# Designing a minibinder against a bacterial exonuclease

Target exonuclease: MEAYLDIETTSLLNCGGIITVIGIYITDGIEEKFIQLIGEEVTGDNLLKALEGVEIIYTYNGSEFDLPFIKEYIGIALADYFKHIDLKHDCWRKNLFGGLKKVEKTLGIERKTKGIDGIKAIELWGRYKNFKDEEALKTLLEYNKEDVMNLKKIKEILCK

Starting binder: GLEKLEEFFDDIERMMFLNRVSERYPGKGKEFADERLKEFYKKYSIDEIKKYIKENVGPESVLTIFMEEFMKFVDNELGISQ

Computed backbone of the complex, before any changes:
Amino acid sequence: MEAYLDIETTSLLNCGGIITVIGIYITDGIEEKFIQLIGEEVTGDNLLKALEGVEIIYTYNGSEFDLPFIKEYIGIALADYFKHIDLKHDCWRKNLFGGLKKVEKTLGIERKTKGIDGIKAIELWGRYKNFKDEEALKTLLEYNKEDVMNLKKIKEILCK
Amino acid sequence: GLEKLEEFFDDIERMMFLNRVSERYPGKGKEFADERLKEFYKKYSIDEIKKYIKENVGPESVLTIFMEEFMKFVDNELGISQ
């Protein structure tokens, strides 16, 4: 089984904040599932349970952000348990430069959650936590899910 | 200078870049980074930098490779031993 993983946080640095969402898409090519760990659900036990049976984790720039943040916040070095493939590296080998959204645009992947970046994602979580803005949470979860599912699309294009 | 980082990095990575500059060169910030990047790009074209990174990604990240070469360049300009 392989997994595609993306996190949301309260900090753009890989420390000094918390992880607010972990989105995980898991497939063996036949069966698939999508999991989001949200707020207090973001624990080491829940993360490892969600990844049970996974062999390979795909991220975009997770080498610099997601994996170090998970290690700092949760205390789990995922690369010690799973093979990790950072799709930013594979994109670079194929002259696909820049952030995930730039690569999506270059590859013709249409994004539904527009106008959202890491700063906006922090703001959406703040609206939910501080003002009980459930619509902000829904928007953040849709953005996170789209990032995760677009990793799968990018990996499939790169493997063609 | 700073605007050309979009050729390599998203918003998270650009913030990480600035944070690492401040850690390496205490008291320096965005203006310092912008000026040093302009000089860096005079010595090495964007395409030359991309080629070097492309040849060296995995296990090292794009940001790490860029930062190593940029800091070597800046250290040499400032006369700092490495």

All structures and effects on binding described here are computed predictions, not measurements.

## Around target Lys88 and Trp92

Problem. The binder takes Arg36 to Met, Lys51 to Glu and Val62 to Pro. Only Val62 has steady contacts, against target Lys88 and Trp92. How does the design fare?

Solution. The calculation strongly disfavors it and finds no reliable pose, so no single mutation can be blamed.

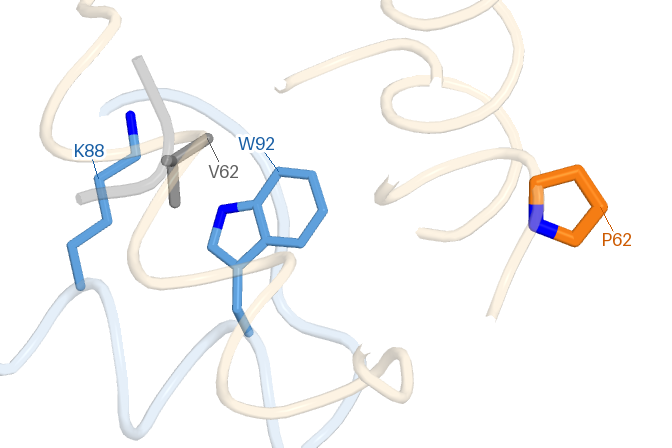
Val62 to Pro, overlaid on the earlier pose near target Lys88 and Trp92, with the old side chain gray, the new orange and target residues blue. Throughout, dashed lines are the polar contacts of just the one model drawn; only those that persist from model to model count as bonds in the text.

Problem. The starting binder's Glu6 grazes target Gly98 and Lys102, Phe8 lies on target Trp92, and Met16 meets target Asn14 and Phe65. What follows from Glu6 to Asp, Phe8 to His and Met16 to Ile?

Solution. The design is heavily disfavored. His8 keeps target Trp92 but loses a backbone hydrogen bond to target Lys88, and Ile16 shifts to target Leu13. More polar histidine and shorter isoleucine may cover these surfaces less well.

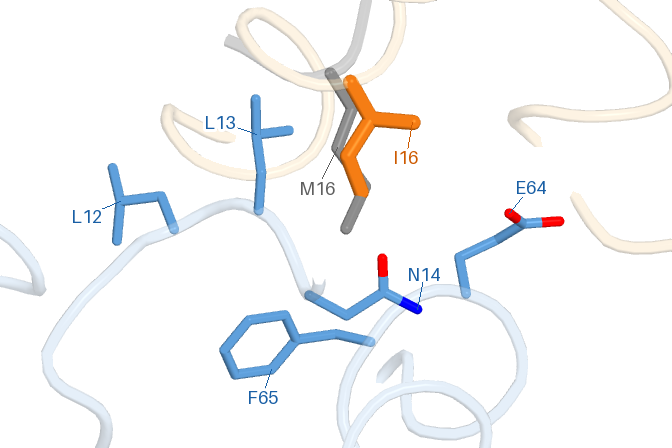
Met16 to Ile beside target Leu13, Asn14 and Phe65.

Problem. The binder's Asp11 hydrogen-bonds to target Gly118, Glu13 to target Asn61 and Thr64 to target Glu64; Glu13 also salt-bridges target Lys88. What about Asp11 to Ser, Glu13 to Tyr and Thr64 to Lys?

Solution. This is strongly disfavored, with no dependable pose. Removing Glu13's charge is one plausible cause.

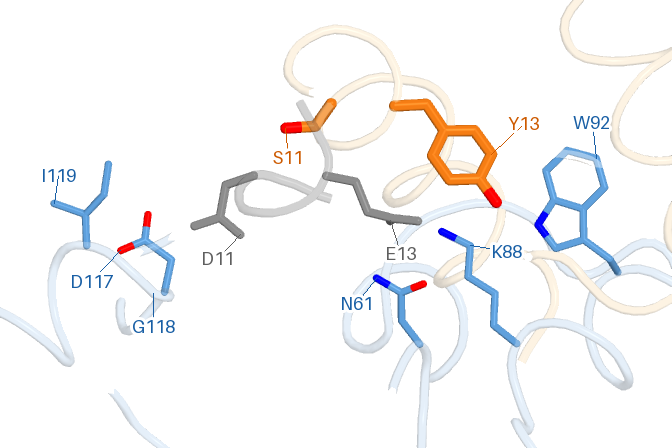
Asp11 to Ser and Glu13 to Tyr, overlaid on the earlier pose near target Asn61, Lys88 and Asp117.

Problem. The binder takes Arg20 to Lys, Val57 to Asn, Glu60 to Asp and Val62 to Asn. Arg20 salt-bridges target Glu64, Glu60 brushes target His89, and the valines cover target Lys88, His89, Trp92 and Arg93. What happens?

Solution. The calculation disfavors it by a wide margin. Lys20 loses the bridge, Asn57 trades its packing for a hydrogen bond to target His89, and Asn62 retains only target Trp92. Polar amides probably replace the valines' hydrophobic surface poorly.

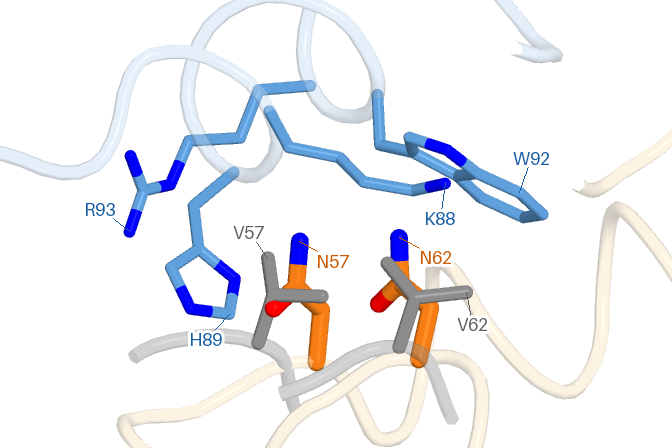
Val62 to Asn and Val57 to Asn beside target Lys88, His89, Trp92 and Arg93.

Problem. The binder's Phe8 rests on target Trp92, while Val57 and, faintly, Gly58 touch target His89 and Arg93. How do Phe8 to Trp, Val57 to Leu and Gly58 to Asn fare?

Solution. They are sharply disfavored, and the pose is uncertain. All three add bulk, which may crowd the interface.

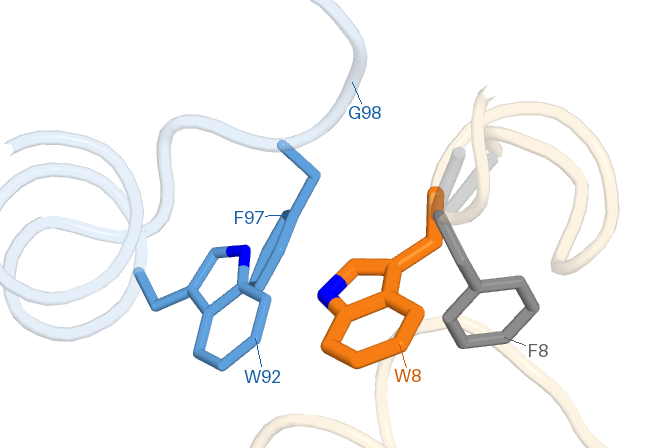
Phe8 to Trp beside target Trp92, Phe97 and Gly98.

## Around target Glu64 and Phe65

Problem. The binder takes Met15 to Tyr, Ile53 to Lys, Ser61 to Glu and Leu63 to Phe. Met15 touches target Leu12, Ile53 target Trp92, and the other two target Glu64. What is predicted?

Solution. The design is greatly disfavored and cannot be placed reliably. Glu61 might repel target Glu64, and Lys53 puts a charge in a hydrophobic contact.

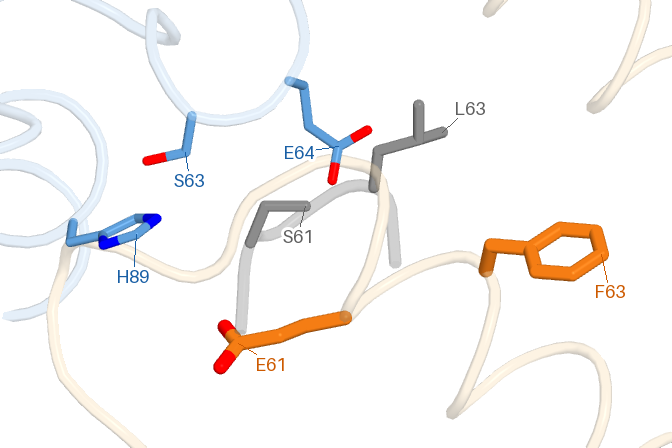
Ser61 to Glu and Leu63 to Phe, overlaid on the earlier pose near target Glu64 and His89.

Problem. The binder's Asn19 touches target Leu13, Pro59 grazes target His89, and Val62 covers target Lys88 and Trp92. What do Asn19 to Ser, Pro59 to Glu and Val62 to Pro do?

Solution. The calculation strongly disfavors them. With no trustworthy pose, contacts cannot explain why, and the starting binder remains the best design so far.

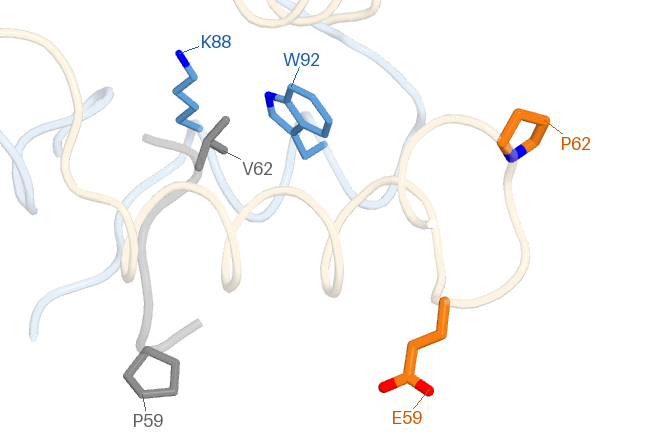
Val62 to Pro and Pro59 to Glu, overlaid on the earlier pose near target Lys88 and Trp92.

Problem. The binder takes Lys4 to Asn, Ile12 to Arg and Ser61 to Gly. Lys4 has no steady contact, Ile12 meets target Leu12 and Phe65, and Ser61 hydrogen-bonds to target Glu64. What results?

Solution. The calculation favors this design, and all three mutations carry forward. Arg12 keeps target Phe65, Gly61 gives up the hydrogen bond, and the binder's Asn19 and Glu23 gain hydrogen bonds to target Asn14. Arginine may suit the nearby acidic residues, and glycine may relax the loop, but neither is tested alone.

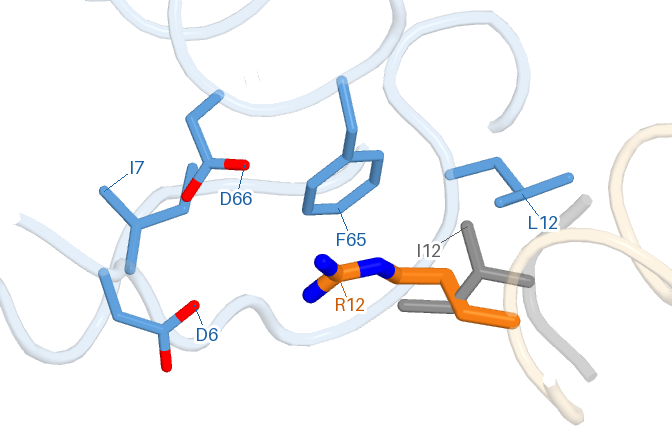
Ile12 to Arg among target Asp6, Leu12, Phe65 and Asp66.

Problem. In the best design so far, Arg12 meets target Phe65, Lys50 lies on target Trp92 and Phe97, and Glu6 and Glu60 make glancing contacts. What about Glu6 to Tyr, Arg12 to Gln, Lys50 to Ile and Glu60 to Leu?

Solution. They are heavily disfavored, without a credible pose. Shortening positions 12 and 50 may cost contact with the aromatic rings.

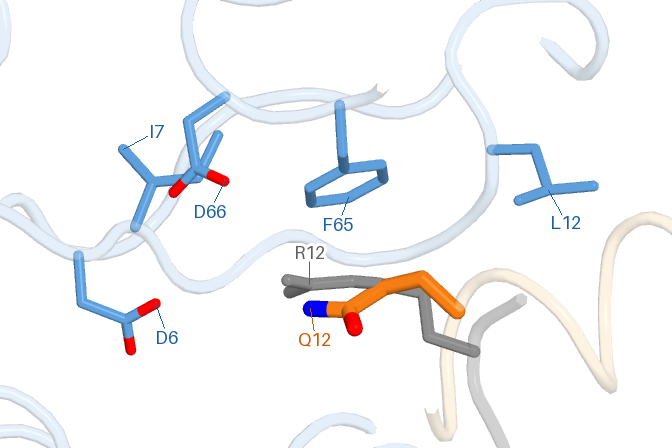
Arg12 to Gln among target Asp6, Leu12, Phe65 and Asp66.

Problem. The binder's Gly58 and Glu60 skim target His89, and Leu63 makes a backbone hydrogen bond with target Glu64. How do Gly58 to Ser, Glu60 to Ser and Leu63 to Arg compare?

Solution. The calculation strongly disfavors them and settles on no pose. Replacing glycine or leucine may disturb the loop and the helix after it.

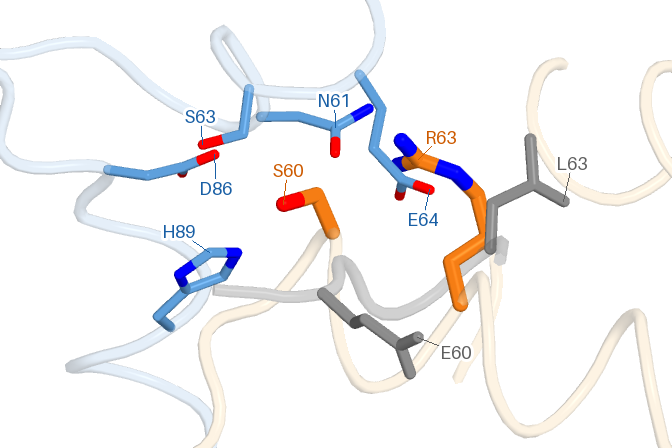
Leu63 to Arg and Glu60 to Ser, overlaid on the earlier pose near target Glu64, Asp86 and His89.

## Around target Asn14, Asn61 and Asp117

Problem. The binder takes Asp11 to Ala, Glu13 to Val, Glu23 to Arg and Ile53 to Leu. These sit, respectively, by target Asp117, Asn61 and Lys88, Asn14, and Trp92. What is the outcome?

Solution. It is sharply disfavored, with no reliable pose. Ala11 removes a like-charge pairing, but Val13 cannot supply glutamate's hydrogen bond or salt bridge, possibly the larger effect.

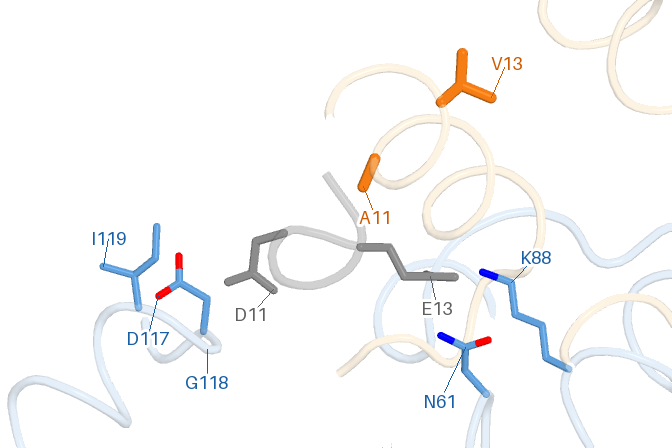
Glu13 to Val and Asp11 to Ala, overlaid on the earlier pose near target Asn61, Lys88 and Asp117.

Problem. The binder's Arg12 meets target Phe65, Asn19 hydrogen-bonds to target Asn14, and Lys50 and Val62 touch target Trp92. What comes of Arg12 to Met, Asn19 to Leu, Lys50 to Leu and Val62 to Asn?

Solution. The design is greatly disfavored and its placement unclear. Asn62 again accompanies a large setback, suggesting that this site prefers a nonpolar side chain.

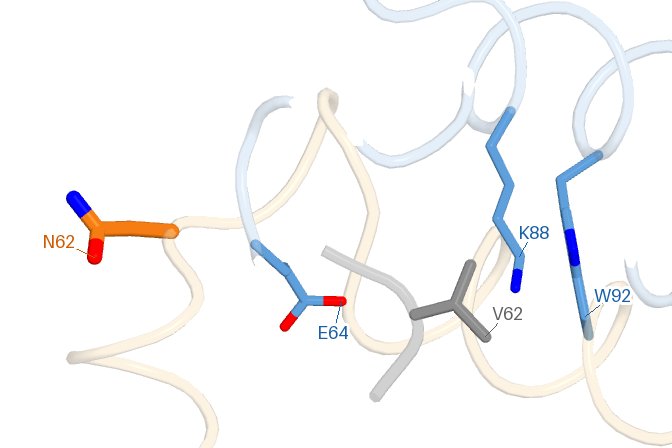
Val62 to Asn, overlaid on the earlier pose near target Glu64, Lys88 and Trp92.

Problem. The binder takes Asn19 to Ser, Glu23 to Gln, Pro59 to Glu and Glu60 to Lys. The first two hydrogen-bond to target Asn14, and the others graze target His89. Does the prediction move?

Solution. The calculation is essentially indifferent, so these mutations are not kept. Ser19 preserves its hydrogen bond, Gln23 and Lys60 make faint contact, and Glu59 makes no steady one. These peripheral positions appear tolerant.

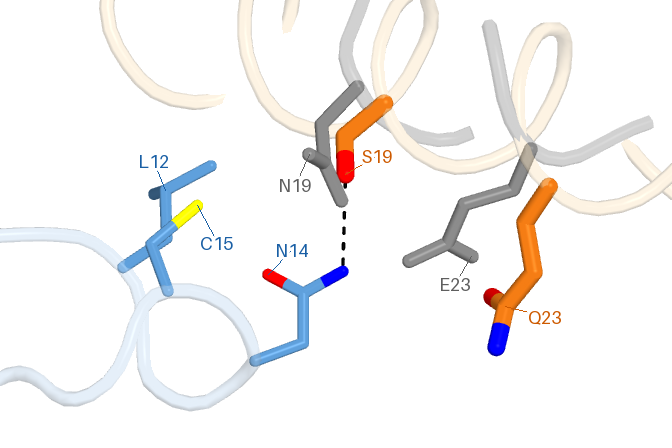
Asn19 to Ser and Glu23 to Gln beside target Leu12, Asn14 and Cys15.

Problem. The binder's Phe8 touches target Trp92, Asp11 neighbors target Asp117, Met15 meets target Leu12 and Ile119, and Glu60 brushes target His89. What about Phe8 to Leu, Asp11 to Gly, Met15 to Pro and Glu60 to Arg?

Solution. They are strongly disfavored, with no convincing pose. Glycine and proline could destabilize the binder's second helix.

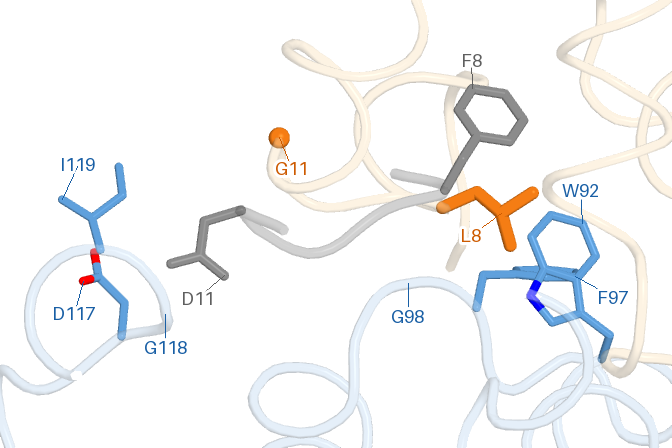
Phe8 to Leu and Asp11 to Gly, overlaid on the earlier pose near target Trp92, Phe97 and Asp117.

## The Trp92 patch and its surroundings

Problem. The binder takes Glu23 to Val, Lys51 to Glu, Val62 to Pro and Glu69 to Ala. Glu23 hydrogen-bonds to target Asn14, Val62 covers target Lys88 and Trp92, and the others lack steady contacts. How does it fare?

Solution. It is favored by the calculation, and all four mutations join the best design so far. Val23 loses its contact, Glu51 grazes target Asn95, Pro62 keeps valine's packing, and Arg12 now also reaches target Leu12. Proline may steady the start of the fifth helix. It also appears in two strongly disfavored designs, once with Glu51, so its value probably depends on the accompanying residues.

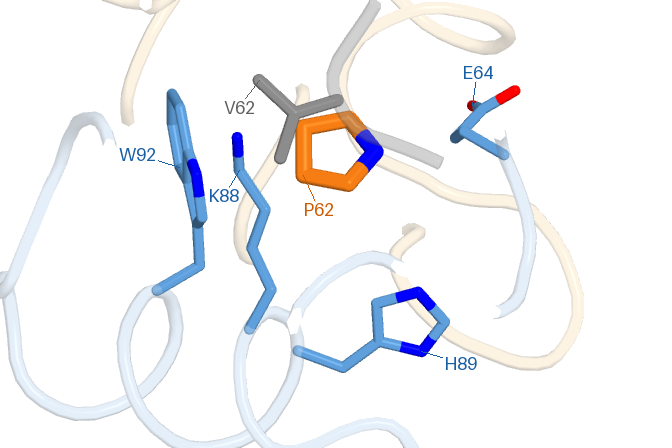
Val62 to Pro beside target Glu64, Lys88, His89 and Trp92.

Problem. The binder's Asp11 sits near target Asp117, while Asn56 and Glu77 have no steady partners. What do Asp11 to Glu, Asn56 to Arg and Glu77 to Lys bring?

Solution. The calculation heavily disfavors them and gives no dependable pose. The former contacts offer little explanation.

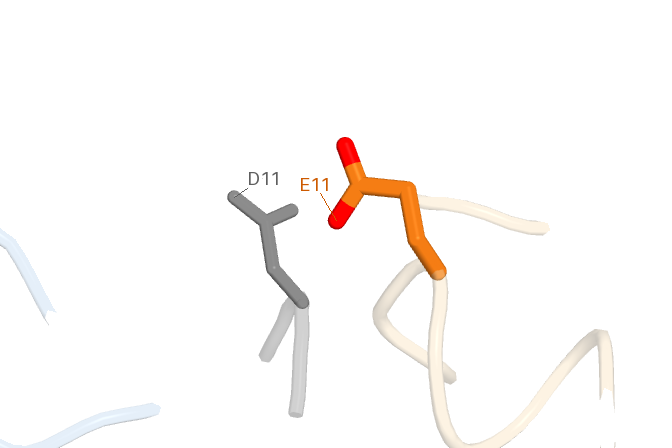
Asp11 to Glu, overlaid on the earlier pose, with no target residue close enough to draw.

Problem. The binder takes Phe8 to Ile, Glu13 to Met and Asn19 to His. Phe8 lies on target Trp92, Glu13 bonds to target Asn61 and Lys88, and Asn19 touches target Leu13. What happens?

Solution. The design is disfavored and is not kept. Ile8 and His19 retain their partners, but Met13 merely rests against target Asn61, and Arg20 loses its bridge to target Glu64. The missing polar bonds are a likely cause.

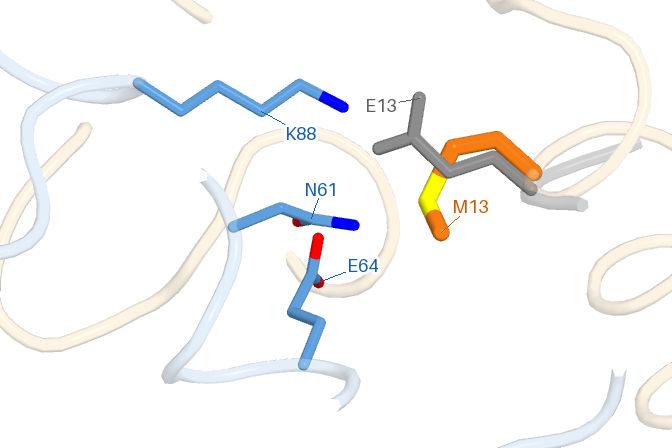
Glu13 to Met beside target Asn61, Glu64 and Lys88.

## What the target wants

The best design overall combines Lys4 to Asn, Ile12 to Arg, Glu23 to Val, Lys51 to Glu, Ser61 to Gly, Val62 to Pro and Glu69 to Ala. The calculation strongly favors it over the start and predicts its interface confidently.

Final binder: GLENLEEFFDDRERMMFLNRVSVRYPGKGKEFADERLKEFYKKYSIDEIKEYIKENVGPEGPLTIFMEAFMKFVDNELGISQ

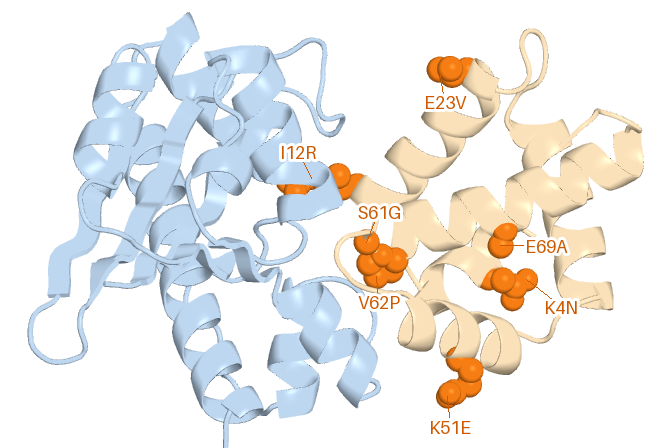
The final complex, with the target pale blue, the binder pale orange and changed side chains as orange spheres.

The predictions favor surrounding target Trp92 with nonpolar surface from the binder's Phe8, Ile53 and Pro62 and the long stems of Lys50 and Lys54, with Val57 covering target His89 and Arg93. They also favor long side chains, the binder's Arg12, Met15 and Met16, over target Leu12, Leu13 and Phe65.

The favored polar anchors are the binder's Glu13, for target Asn61 and Lys88, and its Arg20 and Thr64, for target Glu64. Binder positions 19, 23, 59 and 60 appear more flexible.

Mutations are only tested in groups, so the warnings are inferences. The predictions argue against uncharged residues at binder position 13, polar ones at 57 and 62, and helix breakers in the second helix. Every design replacing the binder's Phe8, Gly58 or Asp11 is also disfavored, even though Asp11 sits near a like charge.